Researcher: The target is a two-component system response regulator from Burkholderiales.

Target sequence: MRILYVEDNCELREAMGMLLESDERQVTVCATAEEALQHDAREPFDLVITDVTLPGMTGTDLARCLLGKHPARWLVLCSGYQFAQEGATALGPNVRALLKPFDMDELEMLLDEVEAGLQATRLS

Starting binder: SSLSRWVAEVMKILRKGAGKKFEKLLRRLQSVLERFADGEISEEEAYRELDEMEEEEGELEGEDEELRRRLVRRAKKFLWVLVVNQ

Predicted starting complex, target first:
């Protein structure tokens, strides 16, 4: 599974990139939504995880751009504000919200859901 | 309980990057992160302990000293993950 992780804080970006990486998950990190669009344009990612609050273009704006290209794209929106899950799924069928602070179990459950969804698509 | 899962994953990454020659250092790093996660030390105390470990003079030099410092710096970055998720 190819993951793009978008986070403007350098220390958190590096740490989360390492935590997300595994034999089954290849992670690319970047600091801005503009860079994320450039990375995805070269080769689309299976999952994009983005902070909503970014310098310049927001993570929500990034999500709209990416969904314009691939409407069923898996997306996780990380927010420091209380963010209703209904807001995320209104953007697309495979859009999820992750409210900060979150624990490792919440992250694992989302990653498992995405993997299951990608597997189901490949088999159908 | 939630922070304990974060510490377990962090320690897997740190141990993989270090190899066995740094086992003493890794146990010290794990102790700092576990004591923070358990509420035994504050954020300020945890950062202070890691800062002291980074500045310690020792017998290592060259590439091994660089790896030692990098492991401590990575632990400080991972401590921030625990702080934002507590």
């Amino acid at each position: 599974m190819r993951i793009l992780y978008v986070e403007d804080n350098c220390e958190l970006r590096e740490a989360m990139g390492m935590l997300l990486e595994s034999d089954e998950r290849q992670v690319t990190v970047c600091a801005t939504a503009e860079e994320a669009l450039q990375h995805d344009a070269r080769e689309p990612f299976d999952l994009v995880i983005t902070d909503v609050t970014l310098p310049g273009m927001t993570g929500t704006d990034l999500a709209r751009c990416l969904l314009g290209k691939h409407p069923a794209r898996w997306l996780v929106l990380c927010s420091g504000y209380q963010f209703a899950q209904e807001g995320a799924t209104a953007l697309g069928p495979n859009v999820r919200a992750l409210l900060k602070p979150f624990d490792m179990d919440e992250l694992e459950m989302l990653l498992d859901e995405v993997e299951a969804g990608l597997q189901a698509t490949r088999l159908s | 309980s939630s922070l304990s899962r974060w510490v377990a994953e962090v320690m897997k990454i740190l141990r993989k990057g270090a190899g066995k020659k740094f086992e003493k250092l890794l146990r010290r790093l794990q102790s700092v992160l576990e004591r923070f996660a358990d509420g035994e030390i504050s954020e300020e105390e945890a950062y202070r302990e890691l800062d002291e470990m980074e500045e310690e003079e020792g017998e290592l030099e060259g590439e091994d000293e660089e790896l030692r410092r990098r492991l401590v710096r990575r632990a400080k970055k991972f401590l921030w993950v625990l702080v934002v998720n507590q």

Modeller: Every structure and binding outcome here comes from computation, not measurement.

Researcher: Which direction does affinity for the target move with W6Y in the binder?

Modeller: Sharply downward, in the prediction. The binder's Trp6, in helix 1, rests against the target's Met16, Leu19, Phe102, Asp103 and Met104. With tyrosine, the binder cannot be placed reliably, perhaps because the smaller ring covers too little of this mostly hydrophobic patch. The starting design remains our template, the best so far.

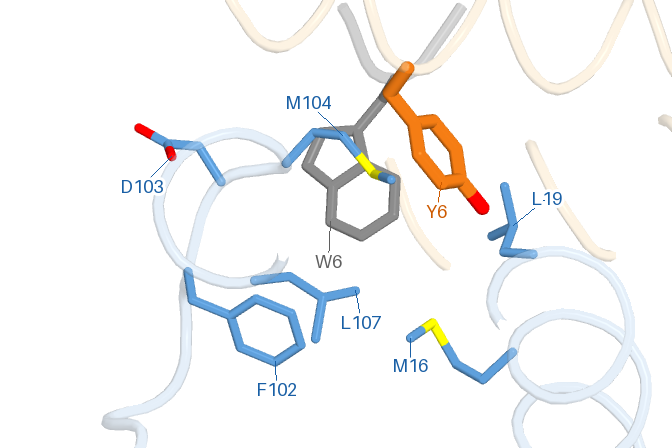
W6Y overlaid on the template's pose, with the old side chain gray, the new one orange, and target residues including Met16, Phe102 and Met104 blue. The close-ups each come from a single predicted structure, whose polar contacts are dashed; the description keeps to bonds found in a majority of the models.

Researcher: Would R5L with F78I make binding worse or better?

Modeller: Far worse, as modelled. The binder's Arg5 forms salt bridges with target Asp105 and Glu108, while its Phe78, in helix 4, lies against target Ala15, Met18 and Leu19. The mutant has no dependable bound arrangement. Losing either the charge or the ring could be responsible.

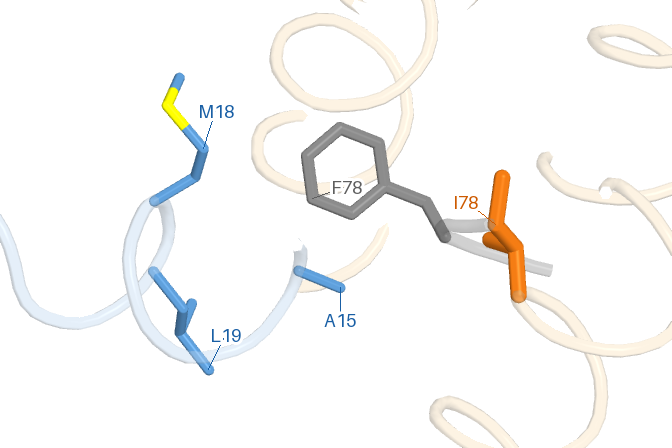
F78I beside target Ala15, Met18 and Leu19.

Researcher: Is the V10A mutant an upgrade or a downgrade?

Modeller: A large predicted upgrade, and it becomes the template. Position 10, in helix 1, only grazes target Leu19 with either side chain, so its own contacts don't explain the gain. Elsewhere, the binder's Arg74 now meets target Met18. The smaller alanine may let the helices settle differently.

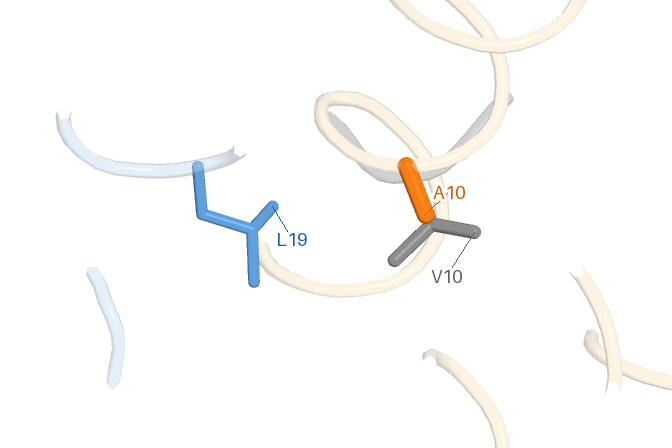
V10A near target Leu19.

Researcher: If R5E were made, would binding suffer?

Modeller: Yes, predicted binding suffers badly. The template's Arg5 leans on target Met104 and pairs with Asp105 and Glu108. With glutamate, no credible complex emerges, probably because a negative charge now faces two acidic side chains.

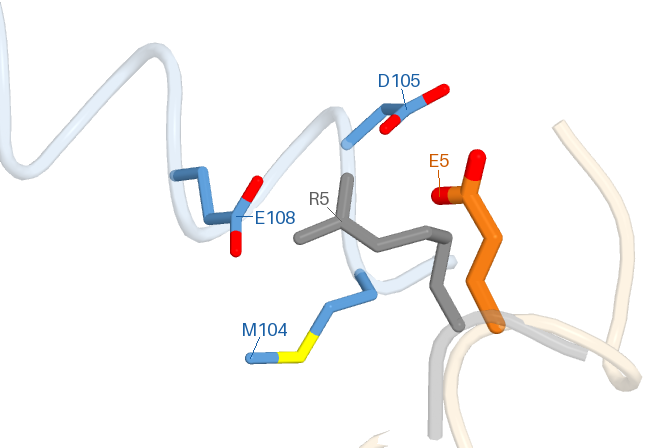
R5E with target Met104, Asp105 and Glu108.

Researcher: Tell me whether W6R improves affinity.

Modeller: No, computed affinity drops steeply. In this template, Trp6 keeps its earlier partners, also reaches target Leu107, and hydrogen-bonds to the backbone of target Phe102. Arginine leaves the binder's placement uncertain. It can donate hydrogen bonds, but its charge is presumably costly to bury among nonpolar groups.

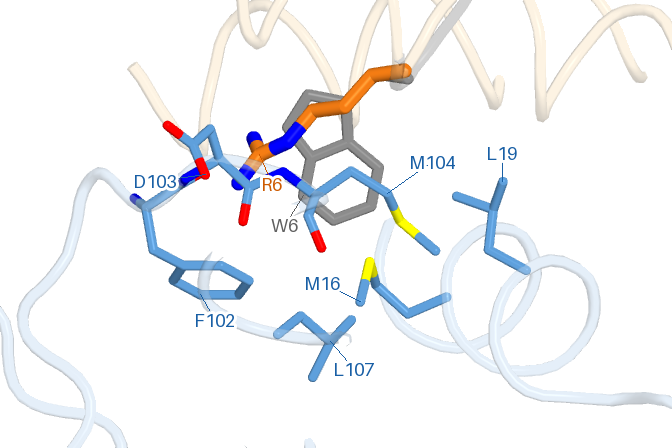
W6R overlaid on the template's pose, among target Met16, Phe102 and Leu107.

Researcher: Which way does affinity move with I13V?

Modeller: Upward, by prediction, so Val13 joins the template. The binder's Ile13, in helix 1, touches target Met18 and Leu19, whereas valine here keeps only Met18. Valine is still branched and hydrophobic, and being a carbon shorter may ease the fit against the target's helix.

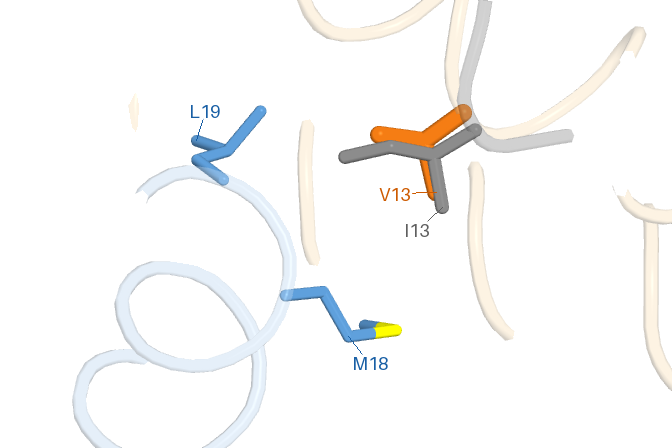
I13V beside target Met18 and Leu19.

Researcher: Would N85Y with Q86N make the binder worse or better?

Modeller: Much worse at binding, the prediction says. The binder's Asn85, at the end of helix 4, hydrogen-bonds to the backbone of target Phe102, while tyrosine instead presses against Pro101 and Phe102. The binder's terminal residue 86 loses its faint touch on target Pro101, and its Val81 loses target Met16. The bulky ring may displace the helix, but the two replacements cannot be separated.

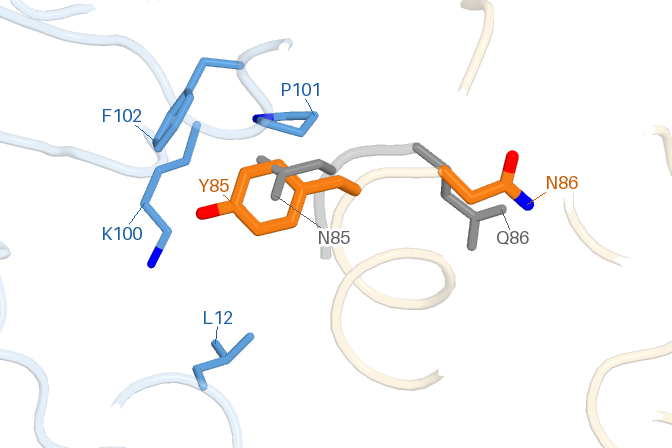
N85Y and Q86N with target Leu12, Lys100, Pro101 and Phe102.

Researcher: Is N85M an upgrade or a downgrade?

Modeller: An upgrade in modelled binding, and it is carried forward. Methionine trades the backbone hydrogen bond for packing against target Phe102, and the binder's Trp6 regains target Leu107, a contact that comes and goes. That hydrogen bond therefore seems dispensable when a flexible, nonpolar side chain takes its place.

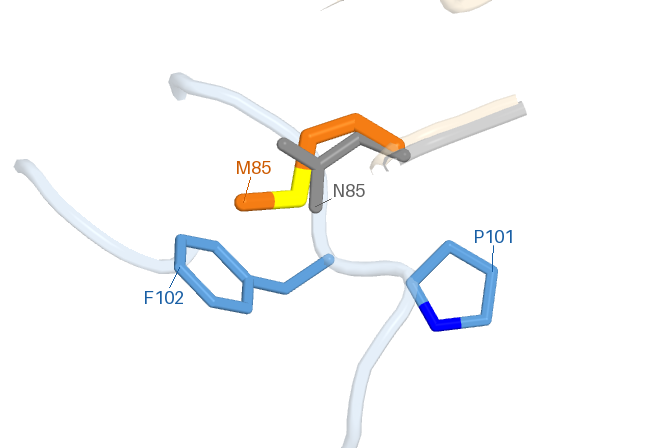
N85M beside target Pro101 and Phe102.

Researcher: Would binding suffer with W6F and M85N together?

Modeller: Yes, it is expected to suffer severely. No trustworthy bound structure emerges. Phenylalanine lacks the ring NH that lets the binder's Trp6 bond to the backbone of target Phe102, and asparagine undoes the favorable replacement against that same residue. Both could contribute.

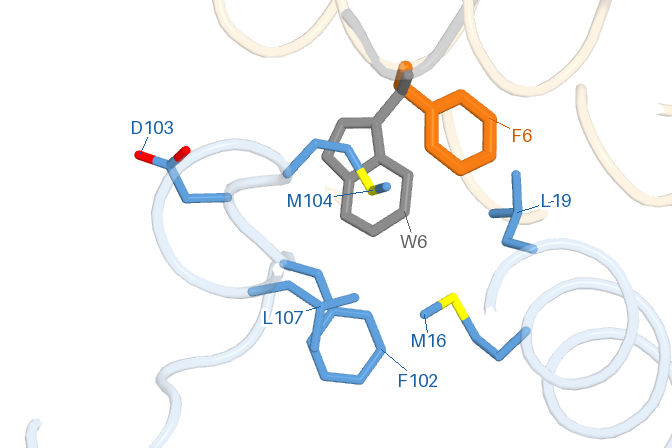
W6F among target Met16, Leu19, Phe102 and Met104.

Researcher: Does W6R improve affinity on the current template?

Modeller: No, predicted affinity again falls a long way. The broad packing of the binder's Trp6 gives way to an unresolved interface, so its Val13 and Met85 apparently cannot compensate for a charge here.

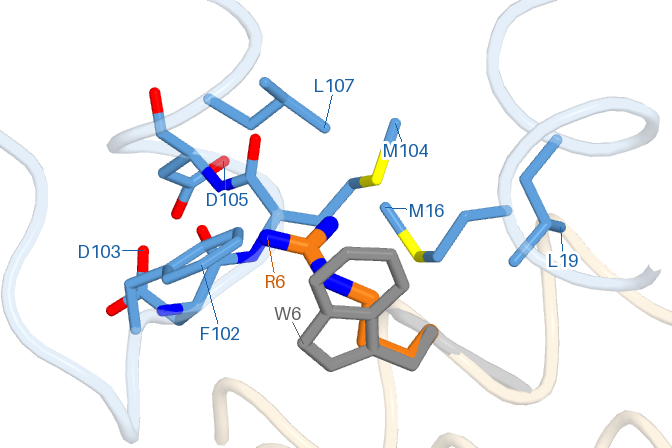
W6R overlaid on the template's pose, near target Phe102, Met104 and Asp105.

Researcher: Where does affinity go with W6K?

Modeller: Far downward, as computed, with no convincing placement on the target. Lysine is slender and charged, and probably cannot span the surface from target Met16 and Leu19 to Phe102 and Met104 as the flat indole does.

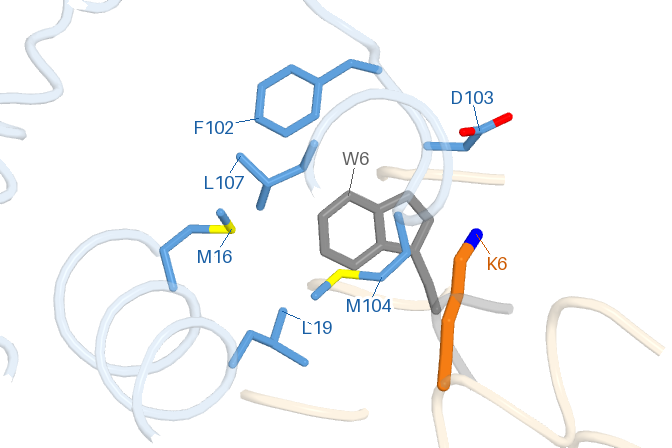
W6K with target Met16, Leu19, Phe102 and Met104.

Researcher: Would W6F alone make binding worse or better?

Modeller: Far worse in the prediction, even with the binder's Met85 retained. Again the complex is uncertain. Being aromatic and hydrophobic seems insufficient: tryptophan's size, its hydrogen bond to target Phe102, or both appear to matter. The template keeps Trp6.

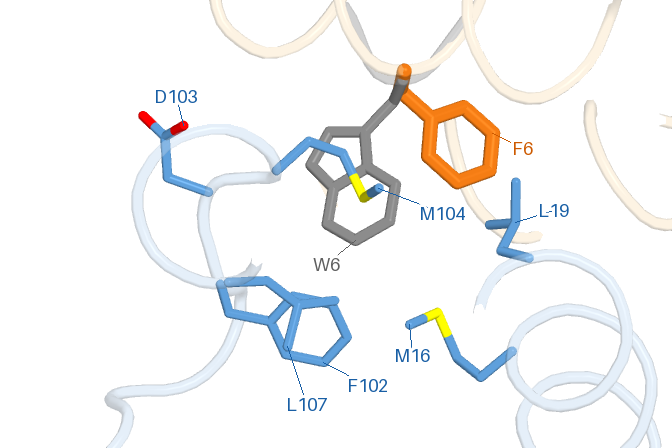
W6F beside target Phe102, Asp103, Met104 and Leu107.

Researcher: Is K77L with W80Y an upgrade or a downgrade?

Modeller: A predicted upgrade, and both helix 4 replacements enter the template. The binder's Leu77 still lies against target Glu11 and Glu14, though lysine's salt bridge to Glu14 is gone. Its Tyr80 keeps tryptophan's contact with target Leu12 and adds Asn9 and Glu11, while its Val84 loses Leu12. Tyrosine may suit this partly polar edge, and leucine favors helices, but neither can be credited alone.

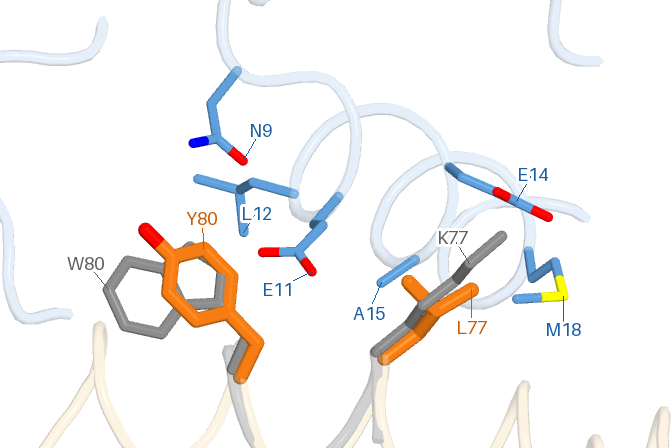
K77L and W80Y with target Asn9, Glu11, Leu12 and Glu14.

Researcher: If E9Q and R73G were made, would binding suffer?

Modeller: No, modelled binding holds about steady, and the template is unchanged. The binder's Glu9, in helix 1, touches target Met104 and sits near the like-charged Glu108. Glutamine removes that charge, keeps Met104, and adds packing and a backbone hydrogen bond with target Leu19. In helix 4, however, Arg73's salt bridge to target Glu14 disappears, and the binder's Tyr80 loses target Asn9. Gains and losses may cancel.

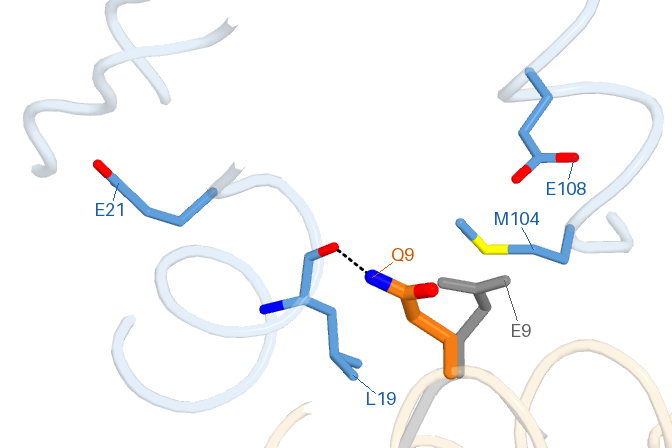
E9Q near target Leu19, Glu21, Met104 and Glu108.

Researcher: Tell me whether V13W with L77R improves affinity.

Modeller: No, expected affinity drops heavily. In this template Val13 touches both target Met18 and Leu19, but tryptophan keeps only Met18. The binder's Arg77 forms a salt bridge with target Glu14 while losing Glu11. Crowding at position 13 would fit the earlier preference for valine over isoleucine, although arginine may share the blame.

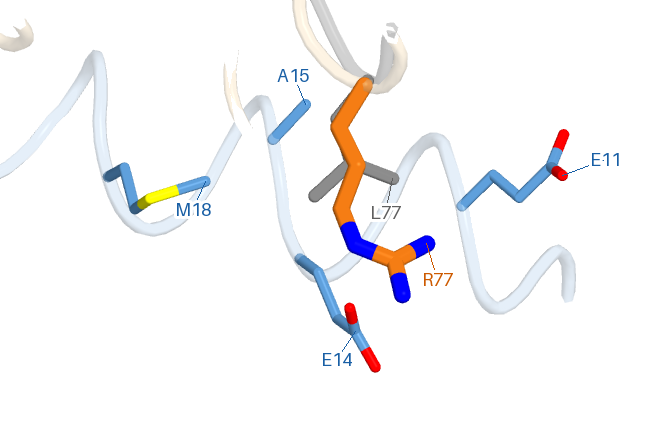
L77R beside target Glu11, Glu14, Ala15 and Met18.

Researcher: Which direction does affinity move with M85F?

Modeller: Downward, by prediction, so the template keeps Met85. Methionine meets target Phe102, and phenylalanine also reaches Lys100 and Pro101, while the binder's Tyr80 gains a hydrogen bond to target Asn9. Those added contacts don't explain the decline. A rigid ring may fit this loop less comfortably, consistent with the mutant carrying Tyr85.

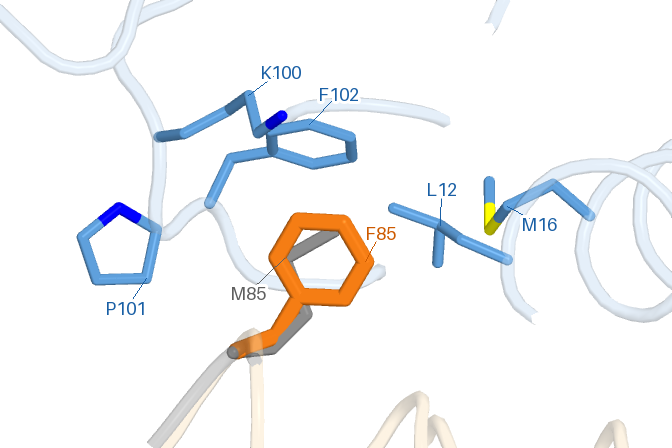
M85F with target Lys100, Pro101 and Phe102.

Researcher: Would Q86L make binding worse or better?

Modeller: Neither, as computed, and it is not kept. Both side chains merely brush target Pro101 from the binder's tip, where polarity probably matters little.

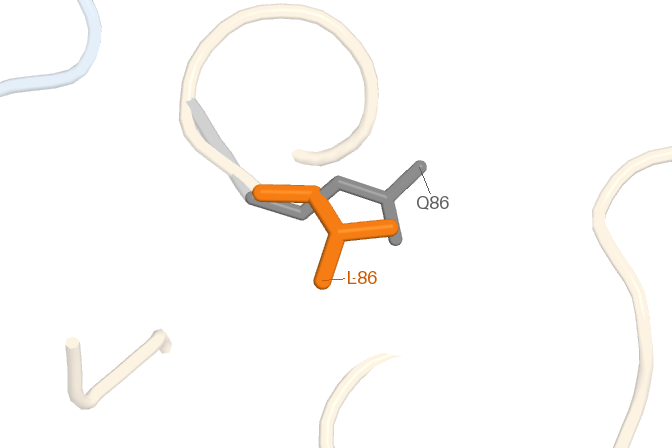
Q86L, with no target residue close enough to draw.

Researcher: Is V83I an upgrade or a downgrade?

Modeller: A sideways move in predicted binding, so the template keeps Val83. Neither residue makes lasting contact with the target from this spot on helix 4, so the extra carbon likely has little to offer.

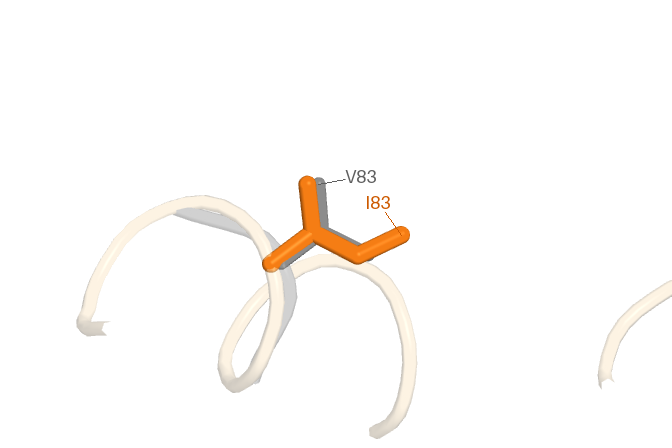
V83I, with no target residue near enough to show.

Researcher: Which design is best overall?

Modeller: The template carrying V10A, I13V, K77L, W80Y and N85M. It is predicted to bind far better than the start, with a confidently modelled interface.

Its sequence: SSLSRWVAEAMKVLRKGAGKKFEKLLRRLQSVLERFADGEISEEEAYRELDEMEEEEGELEGEDEELRRRLVRRAKLFLYVLVVMQ

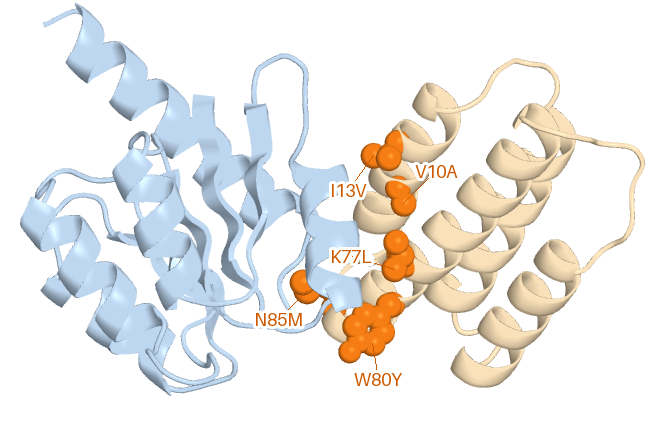
The whole final complex, with the target pale blue, the binder pale orange, and side chains that differ from the start as orange spheres.

Researcher: What does this target want from a binder?

Modeller: On binder helix 1, the predictions favor tryptophan at 6, covering the hydrophobic patch around target Met16, Leu19 and Met104 and bonding to the Phe102 backbone. Beside it, they favor arginine at 5, facing target Asp105 and Glu108. Small nonpolar residues do well further along: alanine at 10, and valine at 13 against target Met18 and Leu19.

On helix 4, they favor flexible methionine at 85 against target Phe102, and the pairing of Leu77 and Tyr80 along the target's stretch from Asn9 to Glu14. The binder's Phe78 and Val81 supply hydrophobic packing around target Leu19, though neither is replaced on its own.

The predictions disfavor smaller rings or positive charges at 6, an acid at 5, phenylalanine at 85 and, less certainly, tyrosine at 85 or bulk at 13. The replacements at 83 and 86 make little difference. Overall, a side chain's fit appears to matter more than how many target residues it touches.